Student: How does a binder grip a helical surface where greasy side chains lie among charged ones? It has to cover the former without stranding the latter away from water. Here the target is a LysR family transcriptional regulator from Pseudomonas aeruginosa, and the binder is a nanobody.

Target: MKTLGFSDDFDLYISVALTGSFSETGRVFEMPASSVMRRINNLEEKLETRLINRSTKKLVLTETGALFLKHARKISENINQARNEIKEHTSSAVGINLANK

Starting nanobody: EVQLVESGGGLVQPGGSLRLSCAASGGTSSDDSMGWFRQAPGKEREFVAAIILKSTITAYADSVKGRFTISADNSKNTAYLQMNSLKPEDTAVYYCAKRDVLSDFDWGQGTLVTVSS

Backbone model:
Amino acid sequence: MKTLGFSDDFDLYISVALTGSFSETGRVFEMPASSVMRRINNLEEKLETRLINRSTKKLVLTETGALFLKHARKISENINQARNEIKEHTSSAVGINLANK
Amino acid sequence: EVQLVESGGGLVQPGGSLRLSCAASGGTSSDDSMGWFRQAPGKEREFVAAIILKSTITAYADSVKGRFTISADNSKNTAYLQMNSLKPEDTAVYYCAKRDVLSDFDWGQGTLVTVSS
């Protein structure tokens, strides 16, 4: 089985969708806008479709891009939830008993 | 047709806190995002924070991480920006923004935040 190798780019893609800008996403991730654009281009190549319309004035998603965003956000939420549950378990799982039950 | 009503700006001393709110009217979809951009005099508008309205997914500019927290009340179609540990460089007009990801942002009128002693 092959993986597409794009899990690192989910949060990058979500940020482009939220900010509407490669430059602003670059500031969020502390990388150049050109690097953001290159990673998004690579993601589109792996998926064999355009996710973002690149007009001269603005960035908006394609219909496929909006569908991908729905899935990407759910995956990111699940990863964050898993990380939070691990942290809670590691730091004091036995001692934190939610006091009221 | 989307209208955004911002509130909560003002003058505050360094180290202080403010809470901005932005209520959206008009149509919404489940994947709309809301957030804030800010523009200081003579500077380009810059991203501050955003949230997907029916999600826990947020994004923050590096300059505000750990100090600002964005949240949403979906029943009121309202986003909030809690701004703590404010610094003089946070002085700007803060614009609420909302977008359907298939279209560009709708913008509020802006609210001034001044951080000064």

Tutor: All structures and binding effects here are computed, not measured. Numbering runs sequentially along each chain, without an antibody scheme. Every change is in the binder, and each candidate is compared with the template, the best design so far.

Initially, the binder's CDR2 loop lies against target I14, L18, R73 and E77. CDR3 meets the target's 58–61 loop and the helix beyond it, while framework F47 rests on target T19, E24 and V28.

Student: What do S30->D and S33->I do in CDR1?

Tutor: The modelled interface improves greatly, and this becomes the template. Both serines only grazed the target. Now D30 makes a backbone hydrogen bond with target R73, and I33 settles against target A17 and L18. Covering that nonpolar patch plausibly helps, though the changes share the credit.

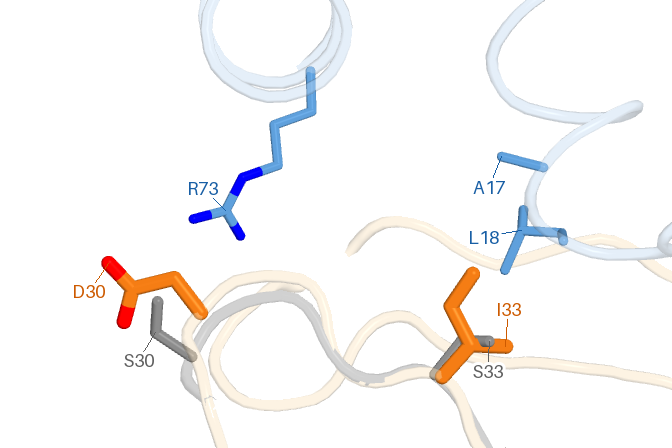
S33->I and S30->D beside target A17, L18 and R73, with old side chains gray, new ones orange and target residues blue. Here and below, any dashes link polar atoms that lie close in one sampled model; the description keeps to bonds found in a majority of the models.

Student: And S55->H with I57->Y, in CDR2?

Tutor: They are predicted to weaken binding. Y57 adds target I14, L18 and R73 to the isoleucine's contacts, but H55 trades the serine's hydrogen bond to target E77 for contact with R73. Touching more surface may not repay that lost bond.

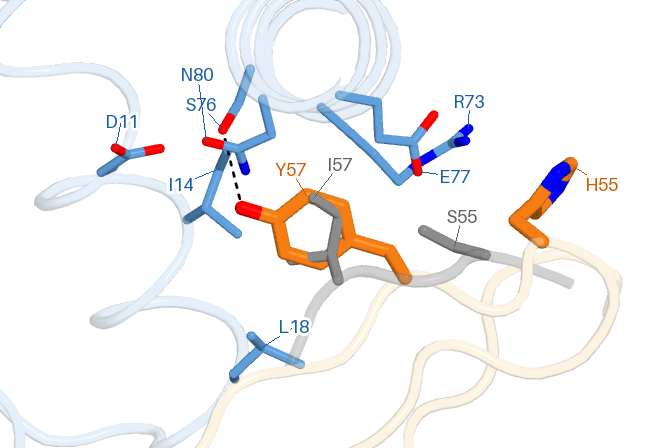
I57->Y and S55->H near target I14, L18, R73 and E77.

Student: How about I33->K with S103->V in CDR3?

Tutor: That is a far poorer predicted binder, with no reliable placement on the target. Position 103 only brushed target V60, whereas lysine at 33 would bring a charge to nonpolar A17 and L18. I suspect the lysine, but cannot separate the two.

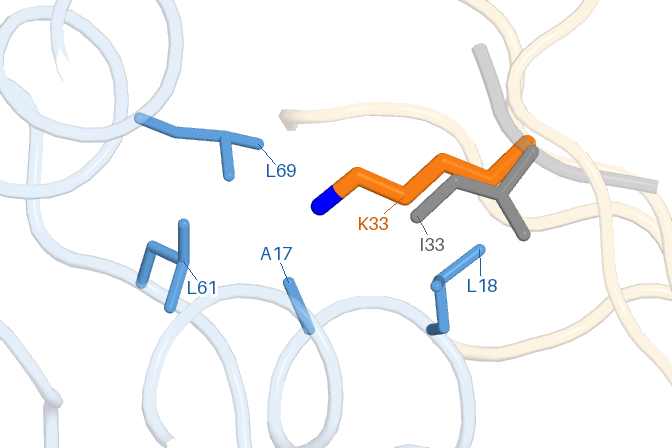
I33->K laid onto the template's pose, near target A17 and L18.

Student: What about I33->V and S55->V?

Tutor: The calculation strongly disfavors them. The shorter V33 keeps target L18 but loses A17, and V55 has no hydroxyl to bond with target E77. Either loss could matter.

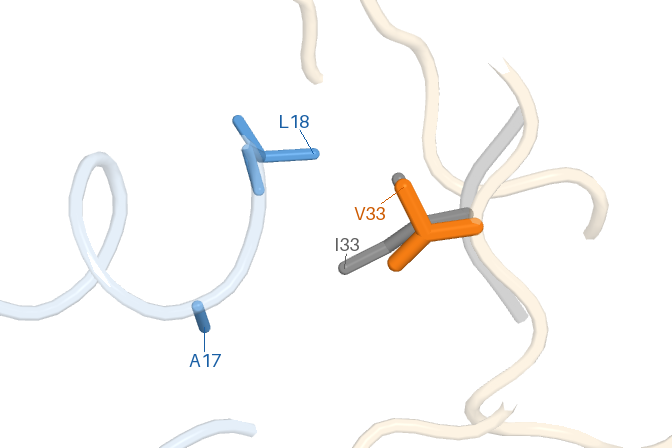
I33->V beside target A17 and L18.

Student: Suppose we combine D31->A, L102->W, S103->L and F105->T?

Tutor: They are expected to hurt badly. No dependable pose emerges, so I can only describe what is replaced: D31's salt bridge to target R73, L102's contact with target E63, and F105's cover over target T19. The blame cannot be assigned.

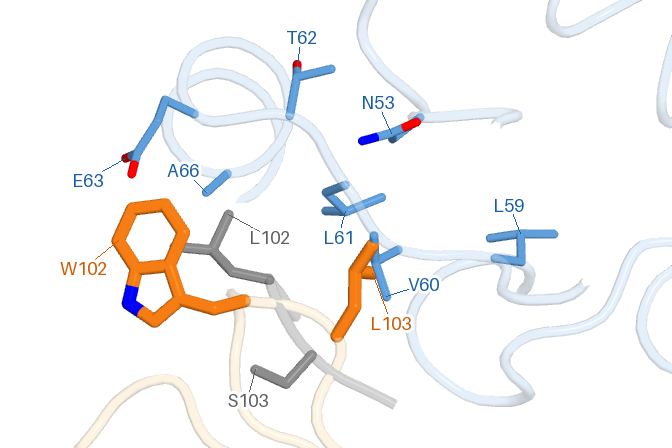
L102->W and S103->L laid onto the template's pose, near target V60, L61 and E63.

Student: What does R99->K do alone, in CDR3?

Tutor: The modelled interface deteriorates. Arginine hydrogen-bonds to the target backbone at both A17 and L59, while lysine keeps only A17. The charge is unchanged, so arginine's longer reach and branched array of donors probably matter for linking that helix and loop.

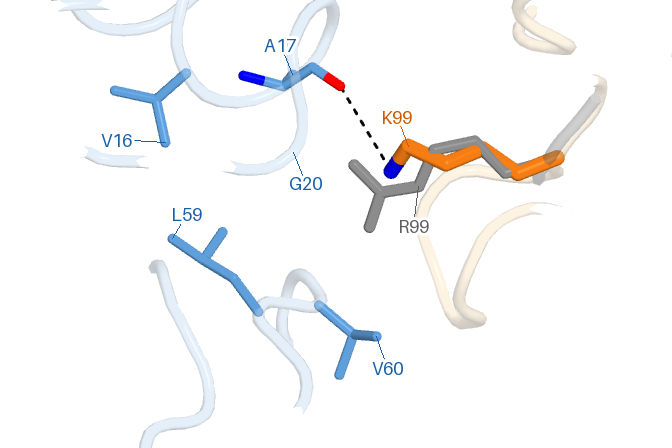
R99->K near target A17 and L59.

Student: And R99->K together with V101->T?

Tutor: This is also a poorer predicted binder than the template. The bond to target L59 is again missing. T101 keeps the backbone-to-backbone hydrogen bond with target L61 but loses A66 and L69, and binder D31 leaves target K70. A hydroxyl may suit this greasy spot poorly, though K99 could explain the outcome alone.

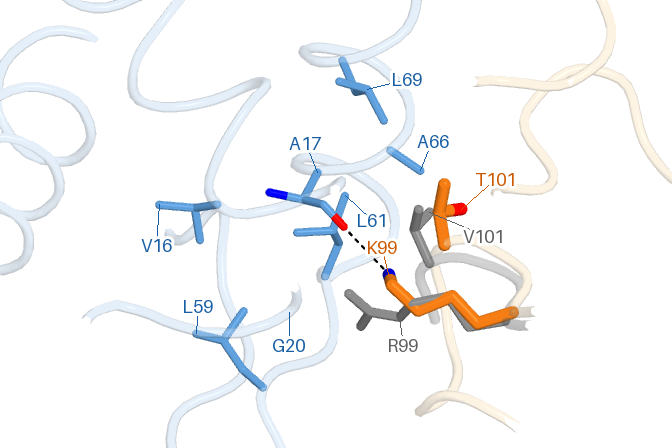
V101->T and R99->K near target A17, L59, L61 and L69.

Student: What about V101->P by itself?

Tutor: Predicted binding is about the same, so the template stays. Proline gives up target A66 but still touches L61 and L69. It also keeps the backbone bond to L61, presumably through its carbonyl, since proline has no amide hydrogen to donate.

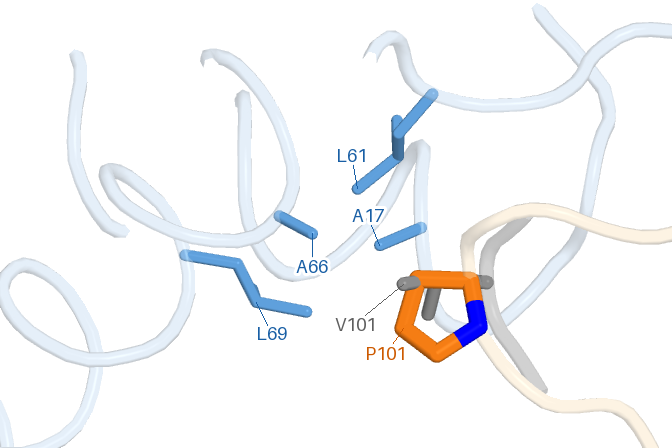
V101->P among target L61, A66 and L69.

Student: How do I33->F, I51->V, I52->Q and R99->Y fare?

Tutor: They are heavily disfavored by the calculation, which cannot place the binder with confidence. Phenylalanine might crowd target A17 and L18, glutamine puts a polar group beside L18, and tyrosine is unlikely to reproduce arginine's backbone bonds. These remain guesses.

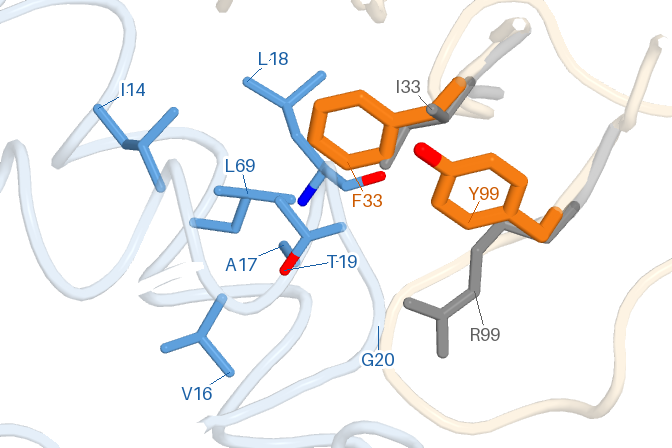
R99->Y and I33->F laid onto the template's pose, near target A17 and L18.

Student: Next, D31->L, K54->N, T58->A and V101->P?

Tutor: Together they are predicted to strengthen binding, and all carry forward into the template. L31 gives up the salt bridge to target R73, keeps L69 and K70, and adds A66, which P101 vacates. Binder N54 and A58 make only glancing contact. Proline alone was neutral, so leucine's nonpolar cover is an attractive explanation, though an unproven one.

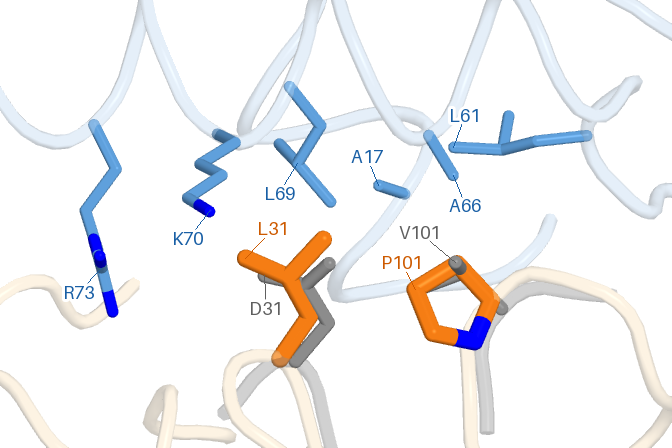
V101->P and D31->L near target L61, A66, L69, K70 and R73.

Student: What happens with I52->F in CDR2?

Tutor: It gives a better predicted binder, which becomes the template. In the previous template isoleucine rested only on target R73, while the ring also reaches I14, L18 and L69, apparently filling a nonpolar space between helices. Binder N54 gains a hydrogen bond to R73 and L102 gains target A66, although S55 loses contact with R73.

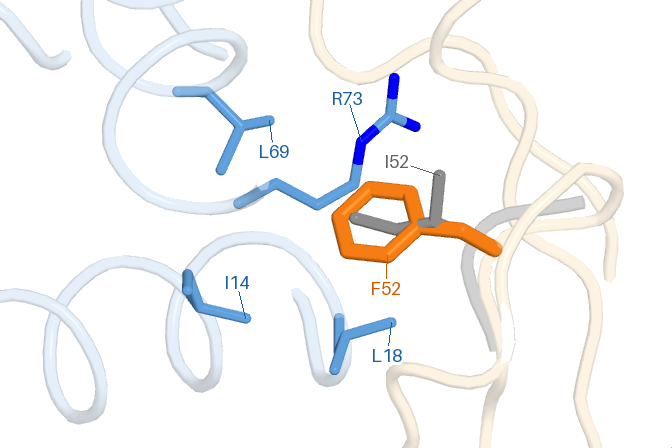
I52->F among target I14, L18, L69 and R73.

Student: And the same ring in CDR3, P101->F?

Tutor: That is expected to hurt. The backbone bond to target L61 survives, but F101 exchanges L69 for A66, and neighboring binder L102 loses target E63 and A66. The ring seems too bulky to fit without displacing its neighbor.

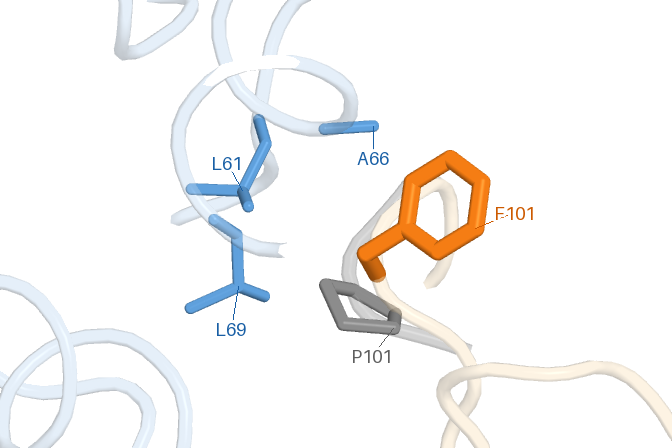
P101->F beside target L61, A66 and L69.

Student: What if we restore earlier residues with F52->I and P101->V?

Tutor: The modelled interface deteriorates. V101 regains target A66 as binder L102 loses it. I52 falls short of target I14 and L69, and target R73 loses both a salt bridge from binder D30 and the hydrogen bond from N54. Valine and proline were comparable earlier, so losing the phenylalanine is the likelier cause.

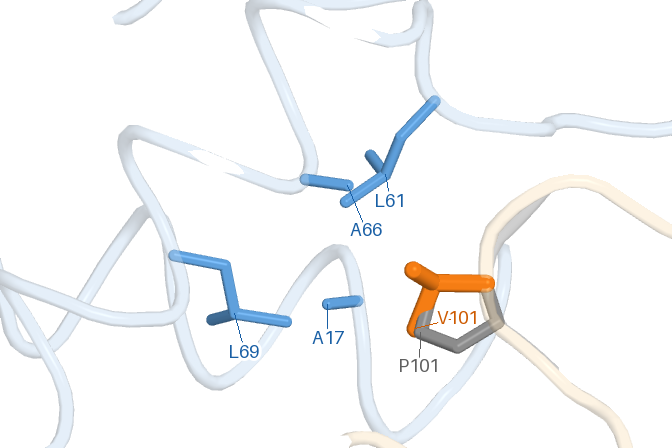
P101->V near target L61, A66 and L69.

Student: How about F52->L, N54->F, L102->S and D104->S?

Tutor: They are predicted to weaken binding sharply. L52 retains only target R73, and F54 cannot supply asparagine's hydrogen bond. S102 drops target E63 and A66, S104 forfeits the salt bridge to target K58, and binder S55 loses its bond to target E77. With nonpolar and polar contacts going together, no single cause stands out.

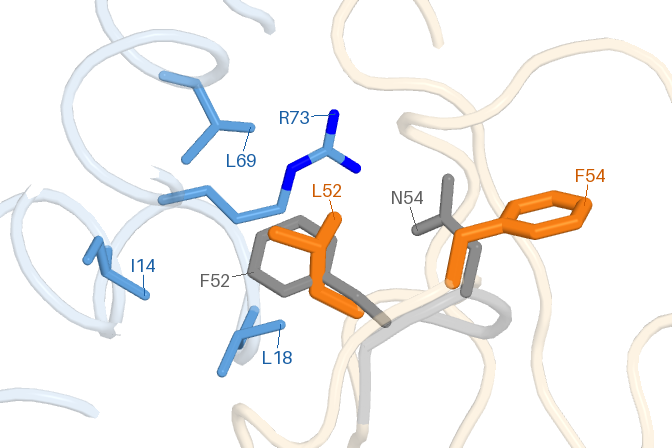
F52->L and N54->F near target I14, L18, L69 and R73.

Student: What of I33->L, I51->L, P101->V and L102->I?

Tutor: This candidate is a much poorer predicted binder. L33 loses target A17, as valine did, and I102 merely skims E63 and A66. V101 adds A66 and position 51 remains peripheral, while binder F47 loses target V28. Every change keeps a nonpolar side chain, so shape and branching seem to count.

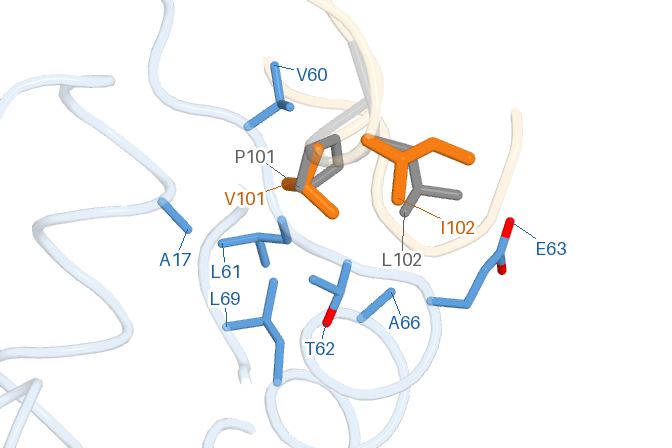
P101->V and L102->I near target L61, E63, A66 and L69.

Student: And D104->R with F105->R in CDR3?

Tutor: The modelled interface deteriorates severely. R104 puts a positive charge beside target K58, turning a salt bridge into likely repulsion. R105 only grazes target T19, which phenylalanine covered, and binder R99 loses its bond to target L59.

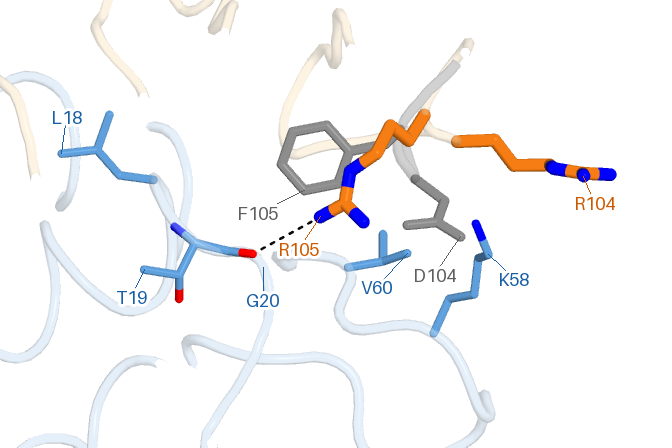
F105->R and D104->R near target T19, G20 and K58.

Student: What comes of I33->Y, N54->R, S55->G and P101->L?

Tutor: They are expected to hurt greatly, and the pose is too uncertain to read contacts from. Glycine removes the hydroxyl that bonded to target E77, arginine might repel target R73, and the bulkier residues may not fit.

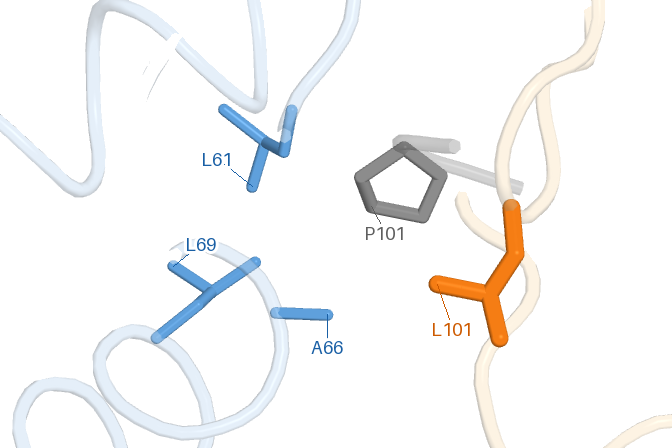
P101->L laid onto the template's pose, near target L61, A66 and L69.

Student: How about L31->R and A58->I?

Tutor: The calculation disfavors the pair. R31 gives up leucine's close fit against target A66, L69 and K70, and binder D30 and N54 lose their salt bridge and hydrogen bond to target R73. Binder I58 hardly touches anything. Added positive charge near K70 and R73 is the likelier problem.

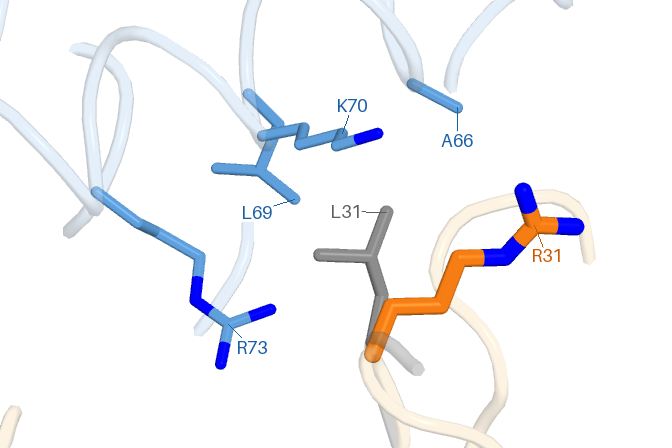
L31->R beside target A66, L69, K70 and R73.

Student: And I51->D with R99->K?

Tutor: Predicted binding weakens greatly. K99 now bonds to neither target A17 nor L59, and binder F47 and N54 lose hydrogen bonds to target E24 and R73. Position 51 scarcely meets the target either way, so its contacts explain little. It usually points into the nanobody's core, where a charge could disturb the fold.

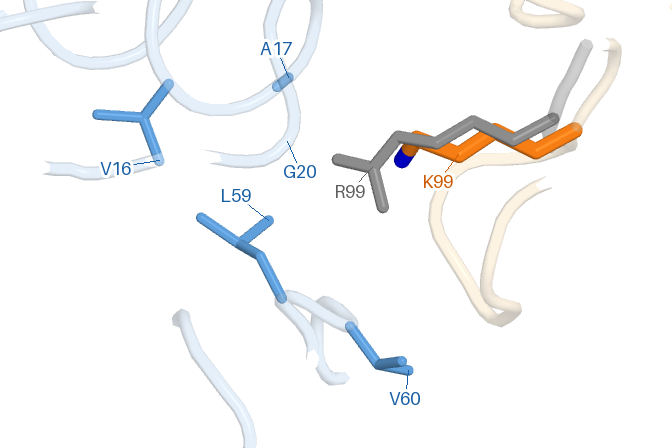
R99->K near target A17, G20 and L59.

Student: Which design comes out best overall?

Tutor: The template formed at I52->F, a far better predicted binder than the start, with a confidently modelled interface. It carries S30->D, D31->L, S33->I, I52->F, K54->N, T58->A and V101->P.

Final nanobody: EVQLVESGGGLVQPGGSLRLSCAASGGTSDLDIMGWFRQAPGKEREFVAAIFLNSTIAAYADSVKGRFTISADNSKNTAYLQMNSLKPEDTAVYYCAKRDPLSDFDWGQGTLVTVSS

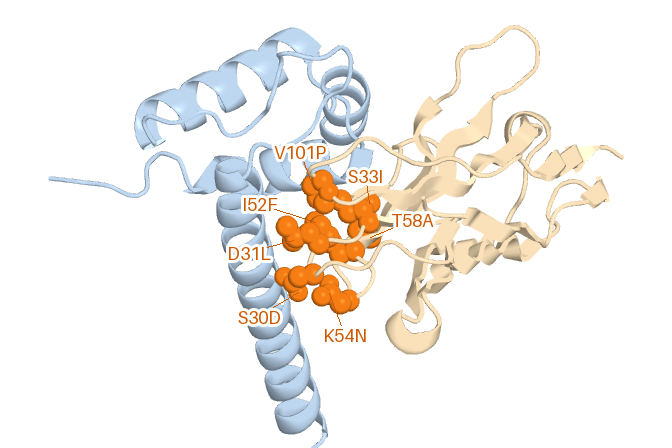
The whole final complex, with the target pale blue, the binder pale orange and side chains that differ from the start as orange spheres.

Student: So what does this target want from a binder?

Tutor: The predictions favor closely fitted nonpolar side chains at the center: binder I33 on target A17 and L18, F52 reaching I14, L18 and L69, and L31 along A66, L69 and K70. Position 101 suits compact proline or valine, with its backbone bonded to target L61. Binder F47, L102 and F105 extend the cover.

Around these, they favor matched polar partners: binder R99 for the target backbone at A17 and L59, D30 and N54 for target R73, S55 for target E77, and D104 for target K58. Support is most direct for F52 and R99, each changed alone, while much of the rest is inferred from combinations.

They disfavor lysine at binder 99 and phenylalanine at 101. Less certainly, they argue against replacing I33, losing the hydroxyl at 55, putting a charge at 51, or placing positive side chains beside target K58, K70 and R73.